Editing a minibinder against a Pedobacter cyclic nucleotide-binding domain-containing protein

The starting design is a 93-residue minibinder that sets three helices and a loop against a mostly helical patch of its target, a cyclic nucleotide-binding domain-containing protein from Pedobacter. Every structure and binding outcome here is computed, not measured.

The target sequence is: MEKERLFNIFSQYHPVSEALKAYMNTVLVKEYGAKGQQLIKAGQIPANCWFMAKGSARVYVNSPPQQITTWYWHADQIIHAHSGFPGQTPTDENIELLEDSTLFSLAYSAIPQLIRLFPAFYQIEAGLKEVQQYNLSEQTTELKEDVCKRFVRLSGRFPSRMNENCKRDIAAYLGVTPDILCPLTT

The starting binder is: MEWIKEKIIEAIEEIFEEVIEEEGKDGAKLYVEDMEDFNEEQKKQFIEFALESVIEEFGLDEDIKDEIKEDIKEIINKLDEIIEEFKELLEEE

Modelled complex:
């Protein structure tokens, strides 16, 4: 049943045939990841993407002496490196699980064959890419708005599971101290 | 048990017929050729999808999955036969 939520996401972009579902069942690999586990390390070519059935993750880049959190992934999202995955080049991103998570892994190498077998999967992939580009554009726009507006908009993307660790990471993402966020979350 | 195995085979055949209907003979040929290269685990996963479809369609208990494990090799052999049959069908004319 966990994979059915993935297929429901796909269906937003194109109807998903039983043949496509059956094939996906043979190429998706169920994985269990522990809190703190690295899915992707900077400098590597990101060979996989994941559907997060349960859990959460953060994306960060190294800017010595700091680590800068740039993104969050949550359950019912498809996780991938924003840089390096589409072109299969080394990424500057690290992806770290924030809690024990259940994932379904898809190798990048499977995507061309999926499109070859199922032209409809091209529509699904295109739709997913368009949403990614919109979300990245929203992040850029948010840097020009005051903290209150940015926090409210951002918190709508991260449901009520937000905890103090997430608040600290969100403060880093917004370029502010966590103390600024405390009055906004009470 | 024999009834459930028959329904699994029927579900698999329906998937192949769907590929022919939706993707044409050329698309179905690609699908079948790709499945010929499946390892045993991939074939098991394909059969598990078909079994889940049967369980949902007929309101069966999930315990059926454990019972089918004993027959999985037989069902893989049937899947291989179906793959070959469709391969031959798609090669004709």
């Amino acid at each position: 049943m966990e994979k059915e939520r993935l297929f429901n996401i796909f269906s937003q972009y194109h109807p998903v045939s039983e043949a496509l579902k059956a094939y996906m069942n043979t190429v998706l690999v169920k994985e269990y990841g522990a809190k703190g586990q690295q899915l992707i390390k900077a400098g590597q070519i990101p060979a996989n993407c994941w559907f997060m059935a349960k859990g959460s993750a953060r994306v960060y880049v190294n800017s010595p002496p700091q680590q800068i959190t740039t993104w969050y992934w949550h359950a019912d999202q498809i996780i991938h490196a924003h840089s390096g995955f589409p072109g299969q080049t080394p990424t500057d991103e690290n992806i770290e699980l924030l809690e024990d998570s259940t994932l379904f892994s898809l190798a990048y190498s499977a995507i061309p064959q999926l499109i070859r077998l199922f032209p409809a999967f091209y529509q699904i992939e295109a739709g997913l890419k368009e949403v990614q580009q919109y979300n990245l554009s929203e992040q850029t726009t948010e840097l020009k708005e005051d903290v209150c507006k940015r926090f409210v908009r951002l918190s709508g993307r991260f449901p009520s599971r937000m905890n103090e660790n997430c608040k600290r990471d969100i403060a880093a993402y917004l370029g502010v101290t966590p103390d600024i966020l405390c009055p906004l979350t009470t | 048990m024999e009834w459930i195995k028959e329904k699994i085979i029927e579900a698999i055949e329906e998937i192949f017929e769907e590929v022919i209907e939706e993707e044409g003979k050329d698309g179905a040929k690609l699908y079948v050729e790709d499945m010929e290269d499946f390892n045993e685990e991939q074939k098991k996963q394909f059969i598990e999808f078909a079994l889940e479809s049967v369980i949902e369609e007929f309101g069966l208990d999930e315990d059926i999955k454990d019972e089918i494990k004993e027959d999985i090799k037989e069902i893989i052999n049937k899947l291989d036969e179906i793959i070959e049959e469709f391969k031959e069908l798609l090669e004709e004319e």

On binder helix 1, I15 touches target A19, while E18 hydrogen bonds to the backbone of target E18 and A19. On helix 2, L30 meets target R116, Y31 bonds to the backbone of target A19, and D34 bonds to target Y23 and Q113. The binder's loop residue F38 lies against target Y23 and T26, and Q42, Q45, F46 and F49 on helix 3 cover target K21, A22, N25 and T26. Each mutant is made from, and compared with, the best design so far, which I call the baseline.

If we introduce Y31F and F49E, what we see is far looser predicted binding. The model cannot place this mutant reliably, so we can only reason from the old contacts. Y31F removes the hydroxyl available to bond to target A19, and F49E puts a charge where a ring lay across target K21, A22 and N25. Either could be costly.

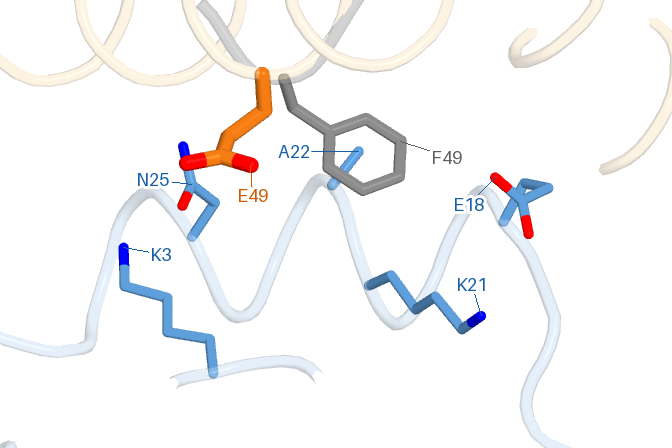
F49E, laid onto the earlier pose near target K3, E18, K21, A22 and N25, with the old side chain gray, the new one orange and target residues blue. Here and below, any dashes link polar atoms that lie close in one sampled model; the text goes by what most predictions agree on, which may be fewer bonds.

The binder with F49Y is expected to bind the target far more avidly than the baseline. Tyrosine keeps the ring against target K21, A22 and N25, and adds packing and a hydrogen bond with target E18. Reaching a polar partner without giving up the ring probably explains the gain, even though binder Q42 eases away from target T26. This mutant becomes the baseline.

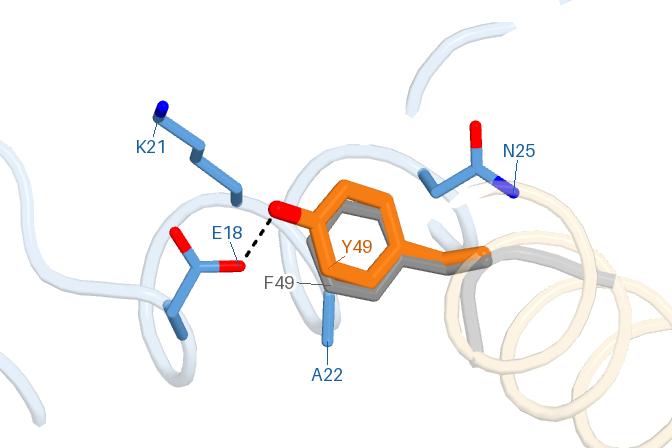
F49Y beside target E18, K21, A22 and N25.

From what the model says, E18Y with Q45N likely diminishes binding greatly. No dependable bound arrangement emerges. Binder E18 normally bonds to backbone at the start of a target helix, a natural site for a carboxylate and a poor one for tyrosine. Q45N also shortens a side chain resting on target T26, so the blame cannot be assigned.

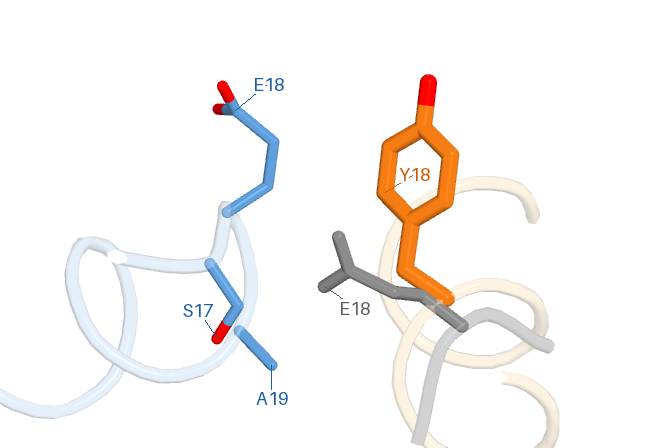
Binder E18Y near target S17, E18 and A19.

In this binder, G27Q with Q42K boosts predicted binding. Glycine on helix 2 has no lasting contact, whereas Q27 bonds to the backbone of target R116 and L117 and lies against P119. On helix 3, K42 settles onto target T26, which glutamine only grazed. Binder L30 also regains target R116, and binder E52 meets target M1. The amide's reach to the target backbone is an appealing explanation, but neither edit is tested alone. Both are carried forward.

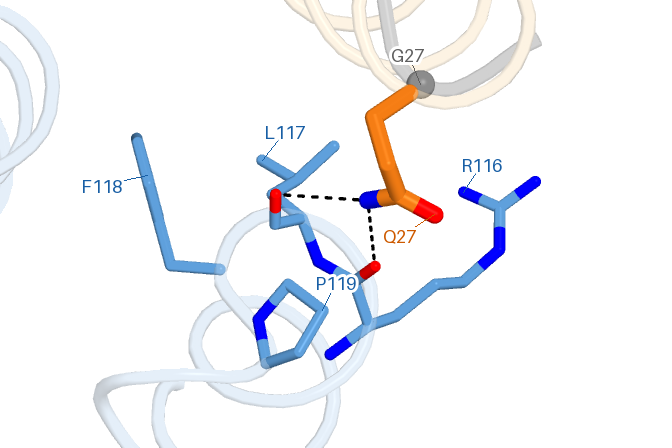
G27Q with target R116, L117, F118 and P119.

With E18Y and K42L in place, the modelled binder appears to underperform the baseline badly, and its position on the target is uncertain. The carboxylate that bonds to target E18 and A19 is gone again, while the flexible lysine on target T26 becomes a branched hydrocarbon. E18Y is a recurring suspect, though K42L may contribute.

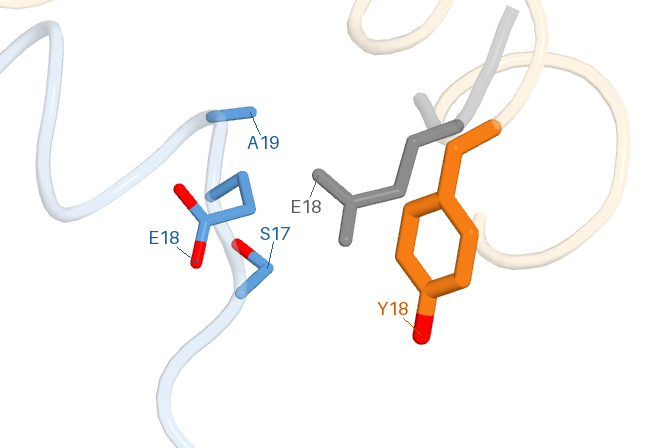
Binder E18Y, laid onto the earlier pose beside target S17, E18 and A19.

If we introduce F46Y and E52K, predicted binding holds about steady. On helix 3, Y46 covers target A22 and T26 as phenylalanine does, with no new bond to the target from its hydroxyl. K52 still touches target M1 despite the reversed charge, and binder Y31 loses a contact with target Y23. Neither edit is kept.

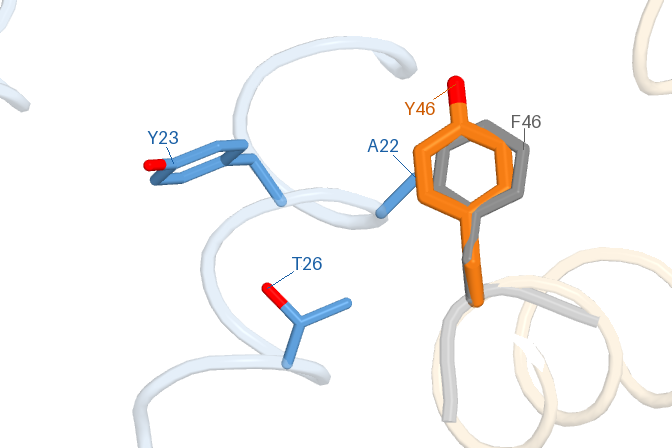
F46Y beside target A22, Y23 and T26.

The binder with E23Q and D34A should, by prediction, bind more avidly than the baseline. On helix 1, E23 only brushes target P119, but Q23 bonds to the backbone of target L117. A34 gives up the aspartate's bonds to target Y23 and Q113 and keeps only its contact with L117. Elsewhere, binder K42 gains a bond to the backbone of target T26, and binder Y31 slips off target Y23. An amide can donate to a backbone carbonyl where a carboxylate cannot, and alanine may spare the cost of partly burying a charge, but their shares are unknown. Both edits join the baseline.

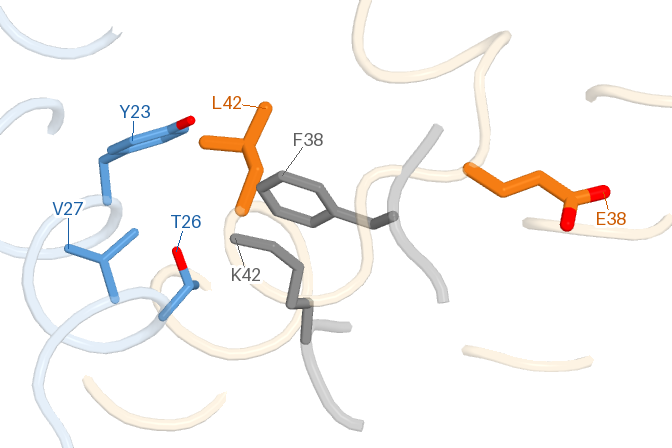
F38E and K42L, laid onto the earlier pose near target Y23, T26 and V27.

That pair, F38E with K42L, belongs just before E23Q and D34A in the order of mutants, and is judged against the baseline that still lacks them. From what the model says, it likely diminishes binding greatly, leaving no trustworthy placement. F38E swaps the loop's ring on target Y23 and T26 for a charge, plausibly spoiling that packing, while K42L alters another contact with T26. Neither edit is isolated or kept, so we continue from the design carrying E23Q and D34A.

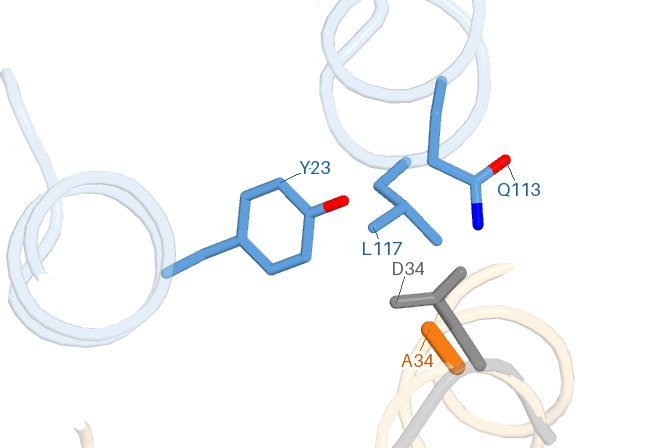
D34A with target Y23, Q113 and L117.

In this binder, E48D does not appreciably alter predicted binding. Both acids merely skim target N25 from helix 3, so shortening the side chain presumably has little to disturb. The baseline stays.

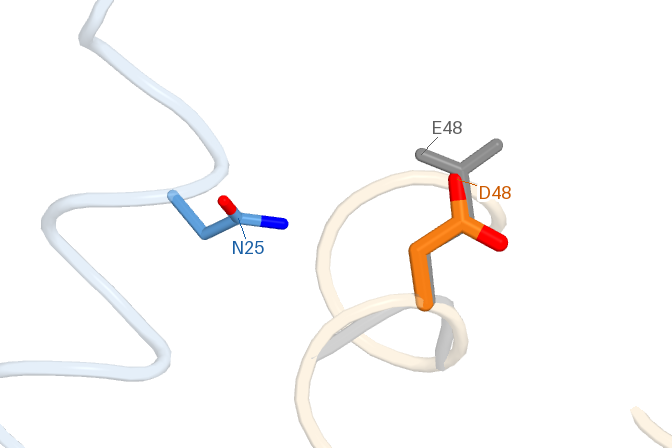
E48D next to target N25.

With I15L and E52P in place, the binder is predicted to underperform the baseline. L15 touches target E18 instead of A19, P52 loses a faint contact with target M1, and binder Y49 stops packing against target E18. Leucine's different branching may fit less well, and proline may distort helix 3 near Y49, but this mutant cannot separate the two.

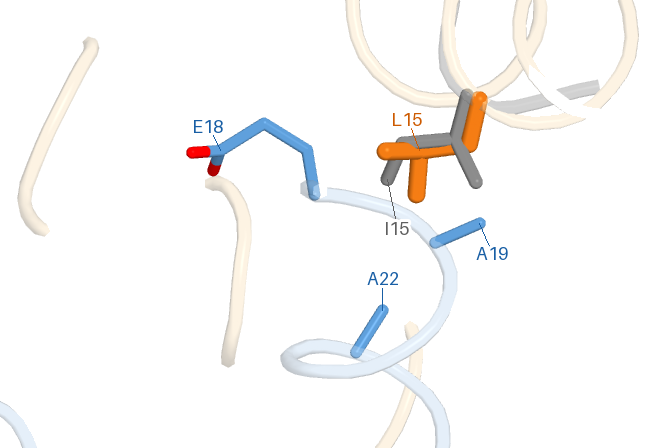
I15L beside target E18, A19 and A22.

If we introduce Y31M, what we see is roughly steady predicted binding. Methionine stays against target A19 but loses the backbone bond there and the contact with target F118. This suggests that hydrophobic bulk does much of the job, and that the hydroxyl is dispensable in this baseline. Y31 is retained.

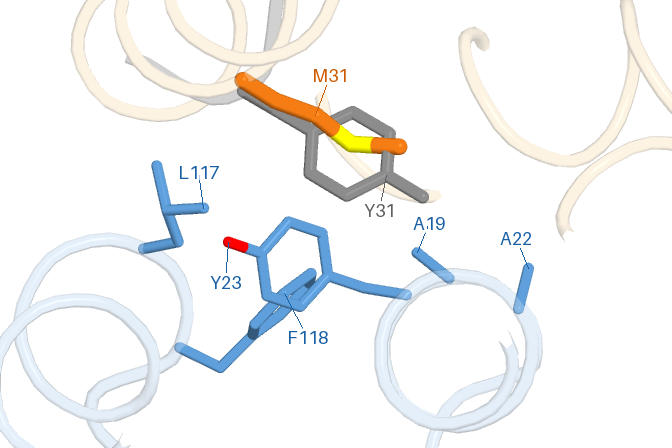
Y31M among target A19, A22, Y23, L117 and F118.

The binder with E33Q is expected to bind about as avidly as the baseline. E33 on helix 2 hardly reaches target R116, and Q33 has no persistent contact. An acid near an arginine can look important, but this one seems to contribute little. The edit is not kept.

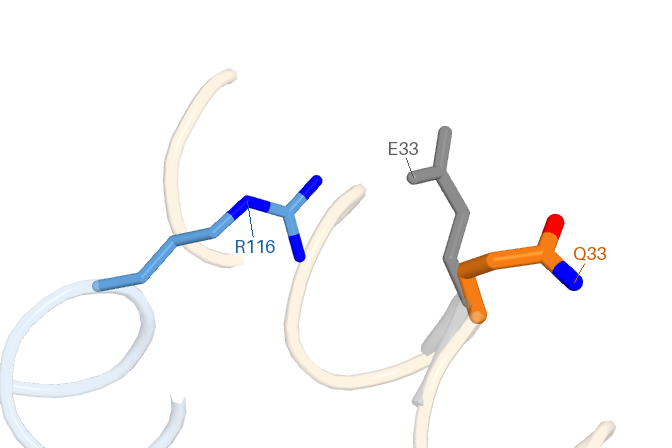
E33Q near target R116.

From what the model says, F46L with E52M likely diminishes binding. F46 rests on target A22, whereas the smaller leucine only grazes target A22 and T26. M52 loses the light touch on target M1, and binder Y49 again loses its packing with target E18. My guess is that a large ring is needed to reach the small alanine, though E52M could share the cost.

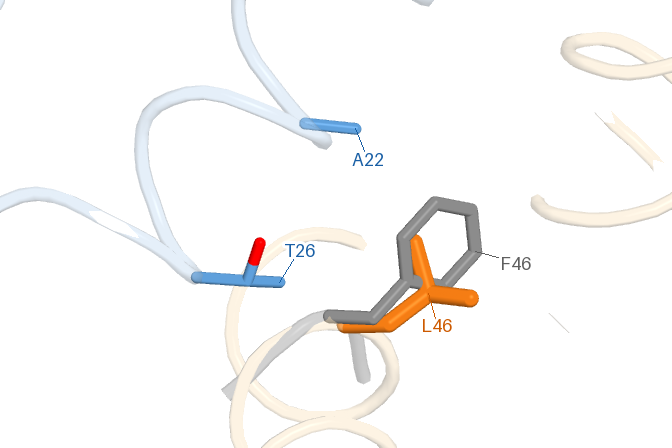
F46L with target A22 and T26.

In this binder, E18Y with E22Y reduces predicted binding. Y18 keeps contact with target S17 but makes none of the backbone bonds to target E18 and A19. Further along helix 1, Y22 loses a marginal contact with target S17. The missing bonds are the likelier cause, although the drop is smaller than in the earlier E18Y mutants, so the partner edit or the baseline probably matters too.

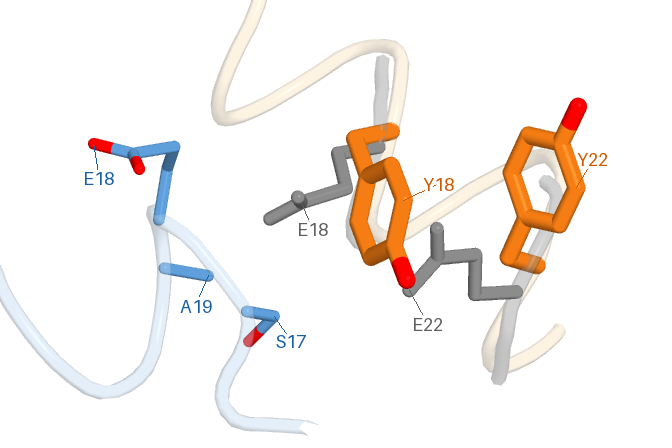
Binder E18Y and E22Y near target S17, E18 and A19.

With E52A in place, the modelled binder appears to match the baseline, which is left unchanged. Only a glancing contact with target M1 disappears. The glutamate therefore seems unnecessary, and its removal alone is unlikely to explain the losses in the E52P and E52M mutants.

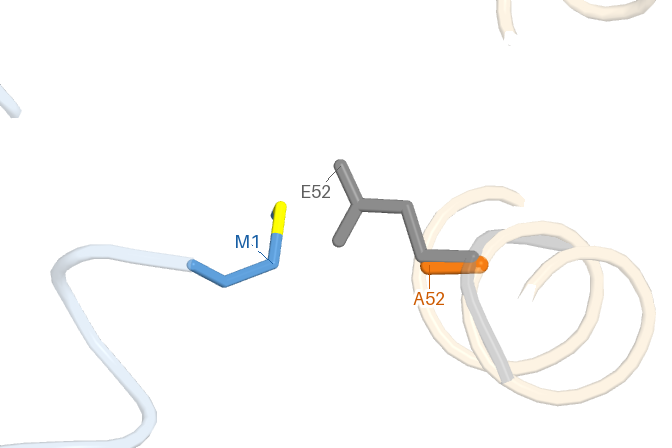
E52A next to target M1.

If we introduce E22N and Q45Y, computed binding stays about level. N22 no longer brushes target S17. Y45 still rests on target T26 and bonds to target N25 through its own backbone, which probably explains why such a different side chain is tolerated. Binder E48 gains a bond to target N25 without an evident net benefit, and the edits are not adopted.

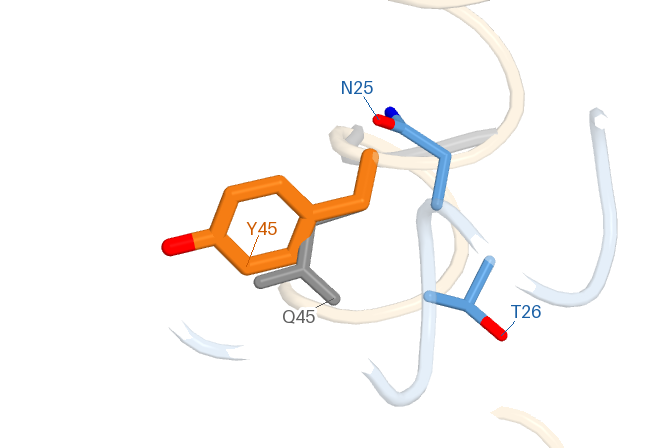
Q45Y beside target N25 and T26.

The binder with E18D and Y31N is predicted to bind far less avidly than the baseline. D18 keeps the charge but has no stable contact, suggesting that it is too short to reach the target backbone. N31 leaves target A19, touches target L117 and F118, and bonds to the L117 backbone, while binder Q23 loses its own bond there. Both edits take contacts away from target A19, and either could account for much of the loss.

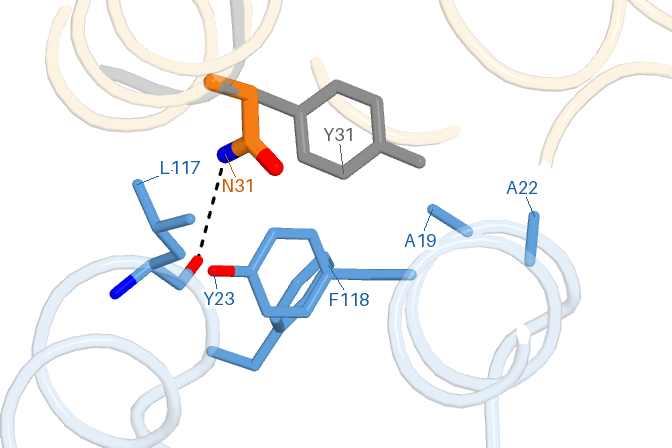
Y31N among target A19, A22, Y23, L117 and F118.

The best design overall carries E23Q, G27Q, D34A, Q42K and F49Y. Its interface is modelled with confidence, and it is predicted to bind far better than the start.

Its sequence is: MEWIKEKIIEAIEEIFEEVIEEQGKDQAKLYVEAMEDFNEEKKKQFIEYALESVIEEFGLDEDIKDEIKEDIKEIINKLDEIIEEFKELLEEE

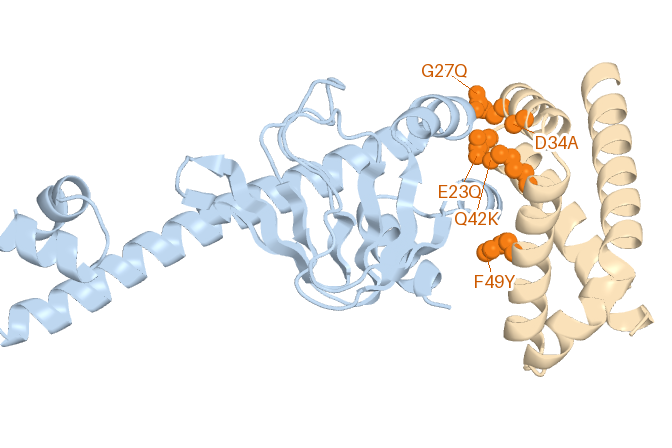
The whole final complex, with the target pale blue, the binder pale orange and side chains that differ from the start as orange spheres.

For this target, the predictions favor aromatic rings along the helix bearing A22 and T26. The clearest case is tyrosine at binder position 49, which combines packing with a bond to target E18. Paired edits also point to phenylalanine at binder position 38 and either phenylalanine or tyrosine at 46. Around target A19, they favor binder I15, a bulky residue such as tyrosine or methionine at 31, and a glutamate at 18 long enough to reach the backbone. Near target R116 and L117, they favor glutamines at binder positions 23 and 27 together with alanine at 34, while binder K42 serves target T26.

Binder positions 33, 45, 48 and 52 tolerate at least some change. The things to avoid, all inferred from paired edits, are acids in place of the rings at 38 and 49, replacement of binder E18, leucine at 15, 42 or 46, a short polar residue at 31, and proline in helix 3.